# Nanobody variants at a strand and helix site on dUTPase

A tryptophan in a strand of the target, dUTPase, marked the site examined here, which extended from that strand onto neighbouring helices. All structures were predicted, and each outcome reflects a computed assessment of the interface rather than a measurement.

Target sequence: MDLSKLFEMQRELDERIVREKGLDGQNLLPNKVLALQVELAELANEWQGFKHWKTNRQPKEGMLEEYVDCLHFILSIGLSGNIGTIEWEQIEPYKAKSTIQQFIGLFEYTSRLLEDITVYVDIWSSFIGLGEMLEFTWDEVEAAYMRKNAVNHHRQESGY

Starting nanobody: EVQLVESGGGLVQPGGSLTLSCAASGSIQSIARMAWYRQAPGKKRELVAEIHNGTAKLYMDSVKGRFTISRDNAKNSVYLQMNSLRAEDTAVYYCAARKFPGYPRFKTHWGQGTLVTVSS

Folding the sequences together gives this model.
């Protein structure tokens, strides 16, 4: 897994947004953390496995799109100036005992990020683990990210 | 209980090198992160480098390119190779360990510290 291409694509989008919305000098890390938590919740809603009150708890078609929305904010968070320098070796997936525990763990890590930047690595390990538990291949995730990145650039041109 | 013992501190001239070692013992199962912190006189304790087992190494900008963190899981030890030392690297260096998973329920375990002095 080579993240450098995805980080560079995300950097180009992030820098464009900051420039075009006049956000230079603003600390957007709290915004991005909340946005990631929103997208994690949307992904859980597409997964449906926690909804014990429902008869049909099968995943919905939007799971991959929501996973990619999470990936967008995870990449964007890592480009913040507050994270320090990370030398990636290999992302070792972390998988909790259940998918519910995996989601809860990601909410715990994202909630801690503003006070402890080192959890950013734990977010990656847990996020890759979640993707494997949801049966995504990295190839389909990467392809969907590139498609969504192009949409985000177009939306910026249109005044989104 | 986790116990951490640092070694390798000492007096070194600017531009010199030192290797710090930290051995973990006791209830060491599920230690996911080990790190080095330092505290100079009159300053707050600051993170220097952290190693997340098998995934990544994190470095603060002040030491990037000069310091290398590594871990030997068989020996339950973490190391800090410090090169191109400067006077501002003078501090007490502390080893830290944190068990995985969880945030507010997990104690950071600290060593007693080892003094590094960089001076002519």
């Amino acid at each position: 897994m080579d993240l450098s291409k995805l980080f560079e694509m995300q950097r180009e989008l992030d820098e464009r947004i900051v420039r075009e919305k006049g956000l230079d000098g603003q600390n957007l890390l709290p915004n991005k953390v909340l946005a990631l938590q929103v997208e994690l919740a949307e992904l859980a809603n597409e997964w449906q496995g926690f909804k014990h009150w429902k008869t049909n708890r099968q995943p919905k078609e939007g799971m991959l799109e929501e996973y990619v929305d999470c990936l967008h904010f995870i990449l964007s968070i890592g480009l913040s100036g507050n994270i320090g320098t990370i030398e990636w070796e290999q992302i070792e997936p972390y998988k909790a005992k259940s998918t519910i525990q995996q989601f809860i763990g990601l909410f715990e890590y994202t909630s801690r990020l503003l006070e402890d930047i080192t959890v950013y690595v734990d977010i990656w390990s847990s996020f890759i683990g979640l993707g494997e538990m949801l049966e995504f291949t990295w190839d389909e995730v990467e392809a969907a990210y590139m498609r969504k990145n192009a949409v985000n650039h177009h939306r910026q041109e249109s005044g989104y | 209980e986790v116990q951490l013992v640092e070694s390798g501190g000492g007096l070194v001239q600017p531009g010199g090198s030192l290797t710090l070692s930290c051995a973990a013992s006791g209830s060491i199962q599920s230690i996911a992160r080990m790190a080095w912190y330092r505290q100079a006189p009159g300053k707050k304790r600051e993170l220097v480098a952290e190693i997340h087992n098998g995934t990544a190494k994190l470095y603060m900008d002040s030491v990037k390119g000069r310091f290398t963190i590594s871990r030997d899981n068989a020996k339950n030890s973490v190391y800090l190779q410090m090169n191109s030392l400067r006077a501002e690297d003078t501090a007490v260096y502390y080893c830290a360990a944190r068990k995985f998973p969880g945030y507010p329920r997990f104690k950071t375990h600290w060593g007693q510290g080892t003094l590094v002095t960089v001076s002519s």

Residues are numbered sequentially along each chain, not by an antibody scheme. In the starting model, the binder's CDR2 ran alongside the target strand containing Trp88, while CDR1 and CDR3 reached the target surface around Asp122. Each round was compared with the reference, meaning the best design up to that point, initially the starting nanobody.

## Round 1: N53I

The CDR2 mutation N53I came out far behind in the prediction. Asn53 had only grazed the target's Glu92, and the variant could not be placed reliably on the target. So slight a contact does not explain the size of the drop.

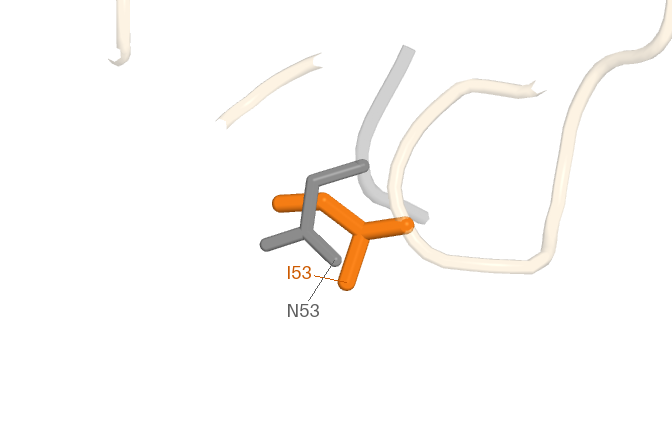
Close-up of N53I, with the old side chain gray and the new one orange; target residues, blue in other close-ups, are too distant to appear. Dashes in these pictures mark polar contacts in a single prediction; the discussion ignores those that don't recur across predictions.

## Round 2: L58M + F100P

Combining L58M + F100P put the design far behind the reference. Leu58 in CDR2 had rested against the target's Gly84, Ile86 and Thr118, and Phe100 in CDR3 against its Tyr94, Tyr109 and Asp122. No dependable complex emerged for the variant. Proline removes the aromatic ring and restricts the backbone, but its effect could not be separated from that of methionine.

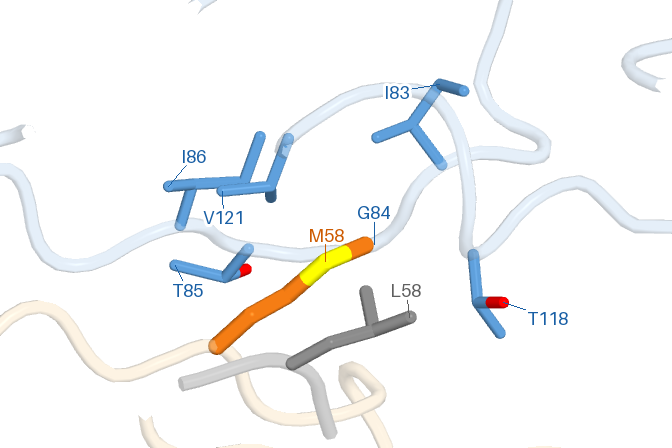
L58M with target residues including Gly84, Ile86 and Thr118.

## Round 3: R33V

With R33V in CDR1, the nanobody came out behind. Arg33 had formed a hydrogen bond to the target's Thr118 and a salt bridge with its Asp122. The short, nonpolar valine side chain can supply neither, which may explain why the variant's position on the target was uncertain.

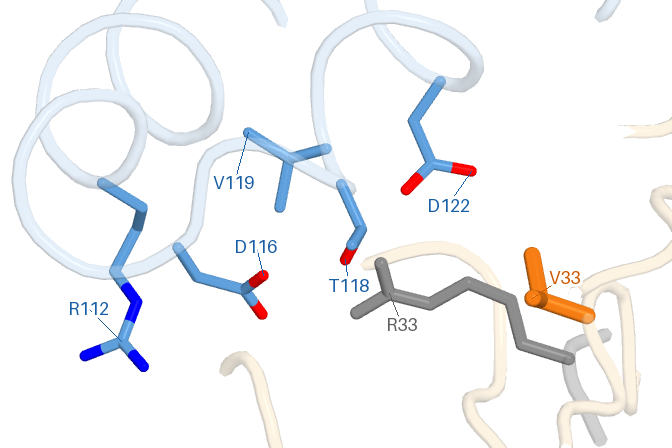
R33V with target residues including Asp116, Thr118 and Asp122.

## Round 4: L58F

The prediction placed L58F behind the reference. Leucine's packing against the target's Gly84, Ile86 and Thr118 gave way to an unresolved binding mode. A rigid ring may fit this space between strand and helix less well than a branched aliphatic chain.

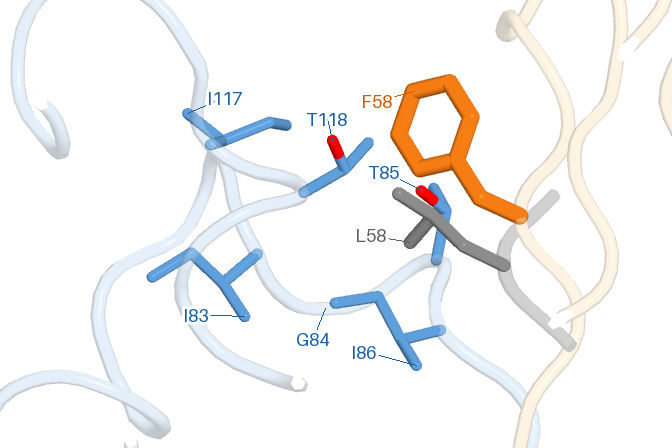
L58F with target residues Ile83 to Ile86, Ile117 and Thr118.

## Round 5: T55Q + Y59L

The CDR2 pair T55Q + Y59L fell far behind. Thr55 had nestled against the target's Trp88, Ile91 and Val121 while hydrogen bonding to the backbone of Glu89, Gln90 and Glu92. Binder Tyr59 had paired its backbone with target Thr85 and leaned on Glu87. The variant had no trustworthy placement, and either mutation could have disturbed the pairing along the strand.

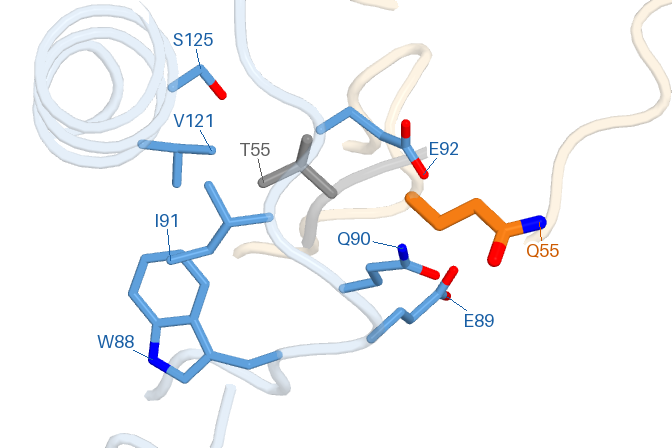
T55Q laid onto the earlier design's pose, with target residues including Trp88, Ile91 and Val121.

## Round 6: L58Y

L58Y came out far behind in the prediction. Where leucine had met the target's Gly84, Ile86 and Thr118, no reliable contacts could be assigned to tyrosine. As with phenylalanine, ring bulk was a plausible cause, and burying a hydroxyl may have added to the cost.

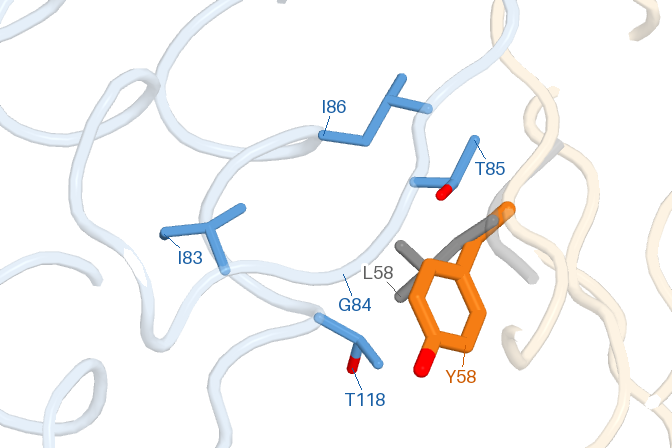
L58Y with target residues Ile83 to Ile86 and Thr118.

## Round 7: G54K

G54K in CDR2 came out ahead and became the reference. Gly54 had only skimmed the target's Glu89, Gln90 and Glu92, whereas Lys54 made a backbone-to-backbone hydrogen bond with Gln90. A hydrogen bond from binder Asp61 to target Thr85 was lost. Replacing flexible glycine may have steadied the loop, and a positive charge could suit the nearby glutamates, although no salt bridge appeared.

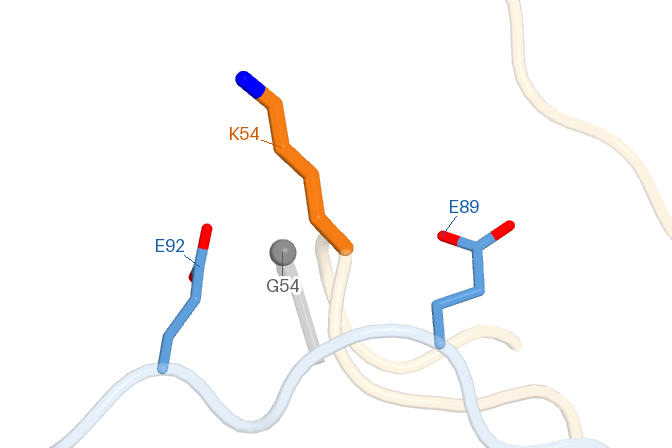
G54K with target residues Glu89 and Glu92.

## Round 8: A56M

The mutation A56M left the design far behind the new reference. Ala56 in CDR2 had sat against the target's Trp88 and Val121, and the variant yielded no convincing complex. A space that suited a methyl group was probably too shallow for methionine.

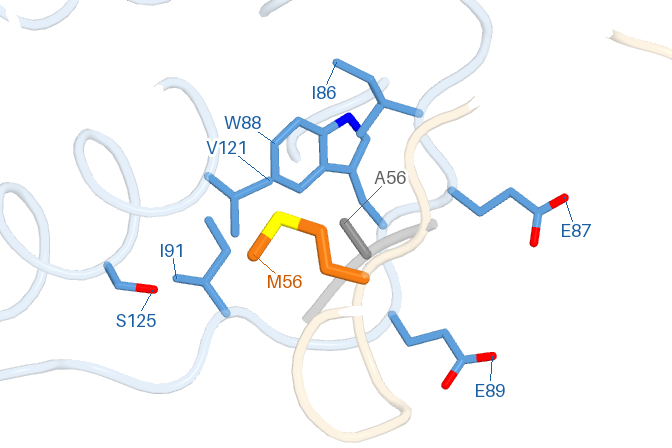
A56M with target residues including Trp88, Ile91 and Val121.

## Round 9: L58M + R98Y

Together, L58M + R98Y came out behind. Met58 kept leucine's contacts with the target's Ile86 and Thr118 and exchanged Gly84 for Ile117 and Val121. In CDR3, Arg98 had formed a salt bridge with target Asp116 and a hydrogen bond to Thr118, but Tyr98 found no lasting partner. Binder Arg105 also lost its salt bridge with target Glu108. Lost charge pairing was a plausible cause, though neither mutation was tested alone.

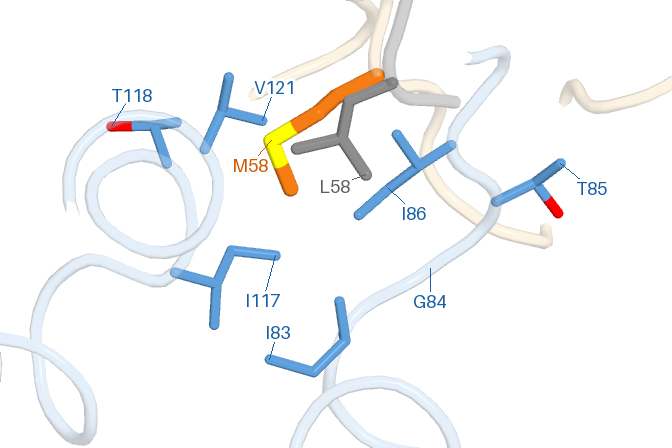
L58M with target residues including Ile86, Ile117, Thr118 and Val121.

## Round 10: K54G + T55G

K54G + T55G landed far behind in the prediction. In the reference, Lys54 had bonded to the backbone of target Gln90, and Thr55 had packed against the target's Trp88, Gln90, Ile91 and Val121. The variant's docking was uncertain. Adjacent glycines offer no side chains for packing and may have left the loop too flexible.

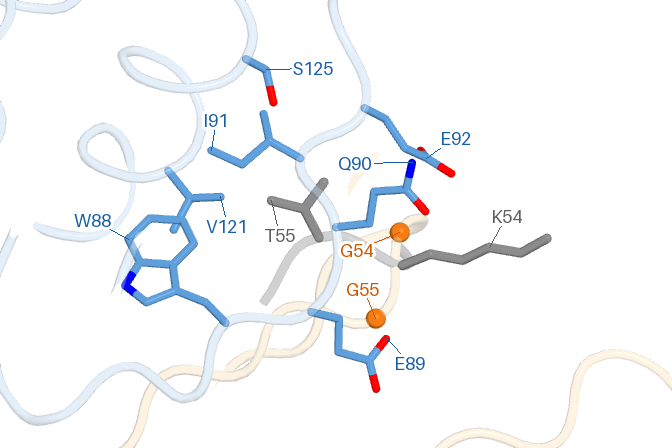
K54G + T55G laid onto the earlier design's pose, with target residues including Trp88, Gln90 and Ile91.

## Round 11: P101L

P101L in CDR3 moved the design ahead and was carried forward with G54K. Pro101 had lain at the fringe of the target's Tyr94 and Tyr109, and Leu101 made no consistent contact. Nearby, however, binder Tyr103 gained packing against target Tyr94 and Ala96 and a hydrogen bond to the backbone of Gln102. The benefit therefore seemed indirect, perhaps because removing proline let the loop settle differently.

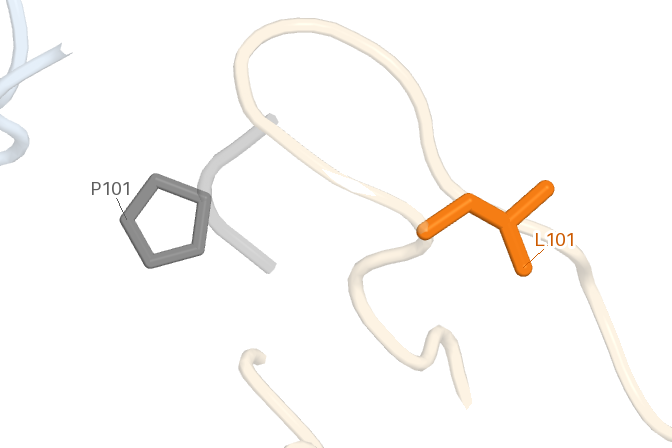
P101L with the old binder laid onto the new pose and no target residue near enough to draw.

## Round 12: T55G

On its own, T55G came out far behind. Thr55 had packed against the target's Trp88, Ile91 and Val121 and bonded to the adjoining backbone, whereas Gly55 merely brushed Gln90. Binder Ala56 lost contact with target Trp88, as did binder Arg33 with target Thr118. New contacts with the target's Asn82, Ile83 and Gly84 did not compensate, suggesting that threonine had helped hold the whole binder in position.

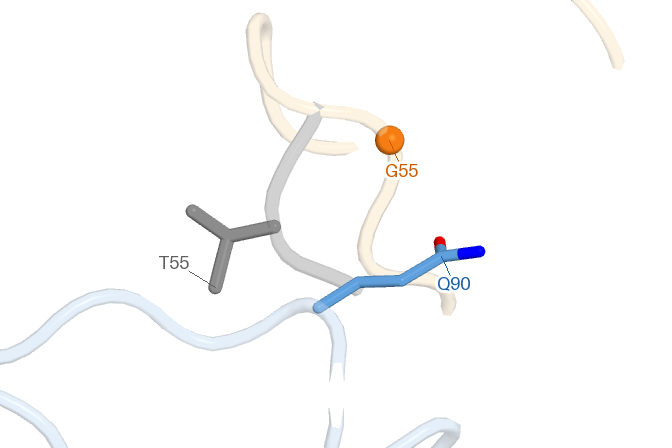
T55G with the old binder laid onto the new pose, showing target residue Gln90.

## Round 13: N53R + T55G

The prediction also put N53R + T55G far behind. Asn53 had a hydrogen bond to target Glu92 in this reference, which Arg53 reduced to a glancing contact, and Gly55 retained none of threonine's interactions. Binder Arg98 gained a salt bridge with target Asp122, but some packing on the target's Thr118 and Val121 disappeared. Since T55G alone had caused a large drop, the part played by arginine remained unclear.

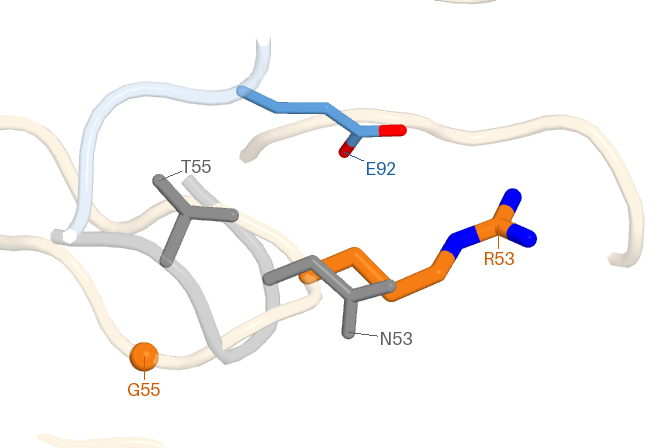
N53R + T55G with the old binder laid onto the new pose, showing target residue Glu92.

## Round 14: L58P

L58P finished far behind the reference. Leu58 had again lain against the target's Gly84, Ile86 and Thr118, while the variant lacked a credible docked position. Proline may have both removed this packing and distorted the backbone between binder Lys57 and Tyr59, which paired with the target strand.

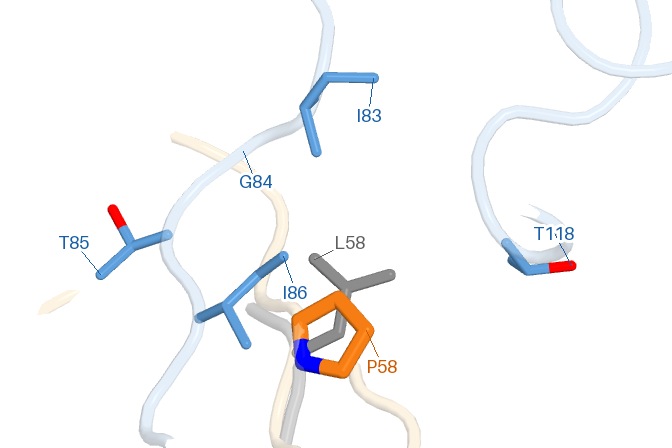
L58P laid onto the earlier design's pose, with target residues Ile83 to Ile86 and Thr118.

## Round 15: T55S + L58E

The variant carrying T55S + L58E came out far behind. It could not be positioned with confidence. Serine lacks the methyl group that threonine offered near the target's Trp88, Ile91 and Val121, and glutamate would bring a charge to where leucine had met target Ile86. Both mutations reduced nonpolar surface, and either could have been responsible.

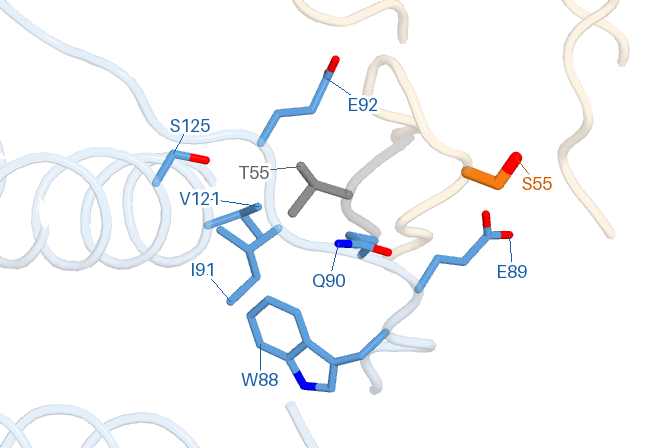
T55S laid onto the earlier design's pose, with target residues including Trp88, Ile91 and Val121.

## Round 16: F100D + Y103W

In CDR3, F100D + Y103W dropped the design far behind. Phe100 had packed against target Tyr94, while Asp100 held no stable contact. Trp103 still lay on the target's Tyr94, Ala96 and Gly105 and gained a hydrogen bond to Tyr109, but lacked tyrosine's bonds to Ser126 and the backbone of Gln102 and Leu106. Elsewhere, binder Phe106 gained packing and binder Arg33 lost its hold on target Thr118. The missing phenyl ring and the altered hydrogen bonding could both have contributed.

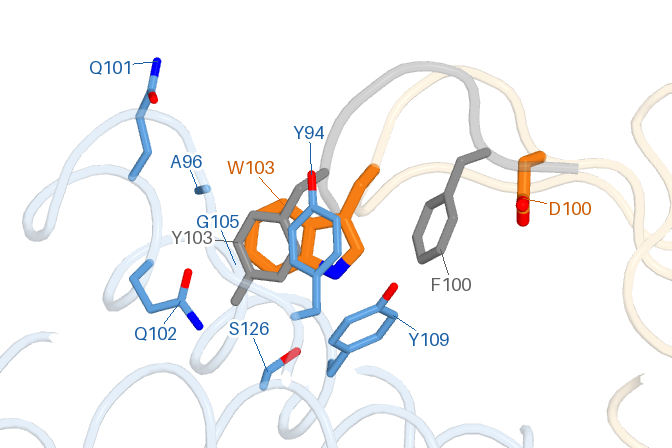
F100D + Y103W with target residues including Tyr94, Gln102, Tyr109 and Ser126.

## Round 17: H52F + R105H

H52F + R105H came out ahead in the prediction, and both mutations joined the reference. In CDR2, His52 had contacted target Val121, and Phe52 reached Thr118 as well. In CDR3, Arg105 had formed a salt bridge with target Glu108 while lying close to the like-charged Arg112; His105 made only marginal contact with either. Some packing by binder Arg33, Thr55 and Leu58 was lost. Broader nonpolar contact, relief of repulsion or both may have outweighed these losses.

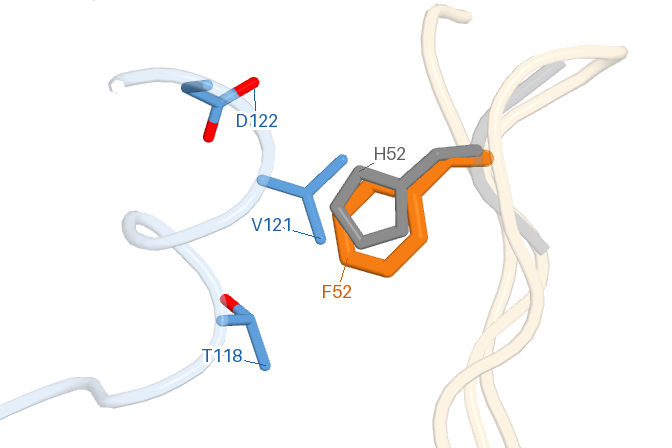
H52F with target residues Thr118, Val121 and Asp122.

## Round 18: T55V

With T55V, the design came out behind. Val55 kept threonine's contact with target Trp88 and its backbone pairing with Glu89 and Gln90, but packed against Glu92 in place of Ile91. Threonine's additional hydrogen bond to the Gln90 backbone disappeared, as did the bond from binder Lys54. Because valine has nearly the same shape, the result suggested a role for the hydroxyl.

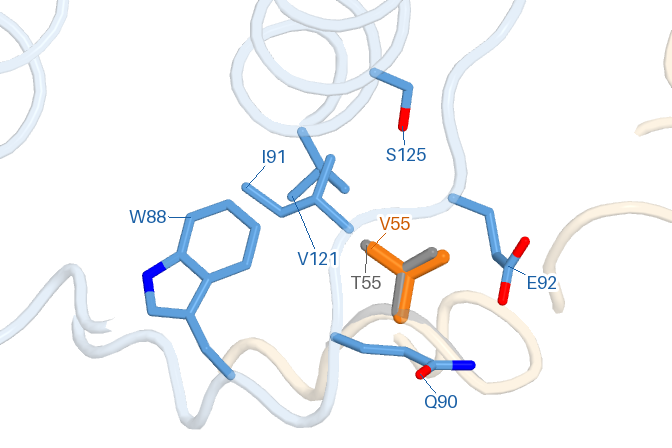
T55V with target residues including Trp88, Gln90, Ile91 and Glu92.

## Overall design and site preferences

The best design was that of round 17, carrying H52F + G54K + P101L + R105H. It came out far ahead of the starting nanobody, and its interface was predicted with confidence.

Final nanobody: EVQLVESGGGLVQPGGSLTLSCAASGSIQSIARMAWYRQAPGKKRELVAEIFNKTAKLYMDSVKGRFTISRDNAKNSVYLQMNSLRAEDTAVYYCAARKFLGYPHFKTHWGQGTLVTVSS

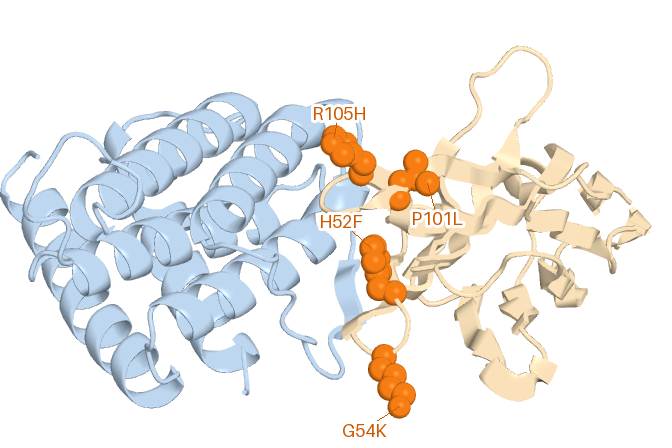
The final complex, with the target pale blue, the binder pale orange and side chains that differ from the start as orange spheres.

The predictions favored a binder whose CDR2 paired its backbone with the target from Thr85 to Gln90. Along this stretch they preferred lysine over glycine at binder position 54, threonine at 55 for both packing and hydrogen bonding, a small alanine at 56 against target Trp88, and an aliphatic leucine at 58 against target Ile86.

Beyond the strand, the favored binder kept arginines at 33 and 98, facing the target's Asp122 and Asp116, and aromatic residues at 100 and 103 against target Tyr94. Leucine was preferred to proline at 101, while phenylalanine at 52 and histidine at 105 were supported only as a pair. The single mutations argued against isoleucine at 53, valine at 33, glycine or valine at 55, a long side chain at 56, and aromatic rings or proline at 58.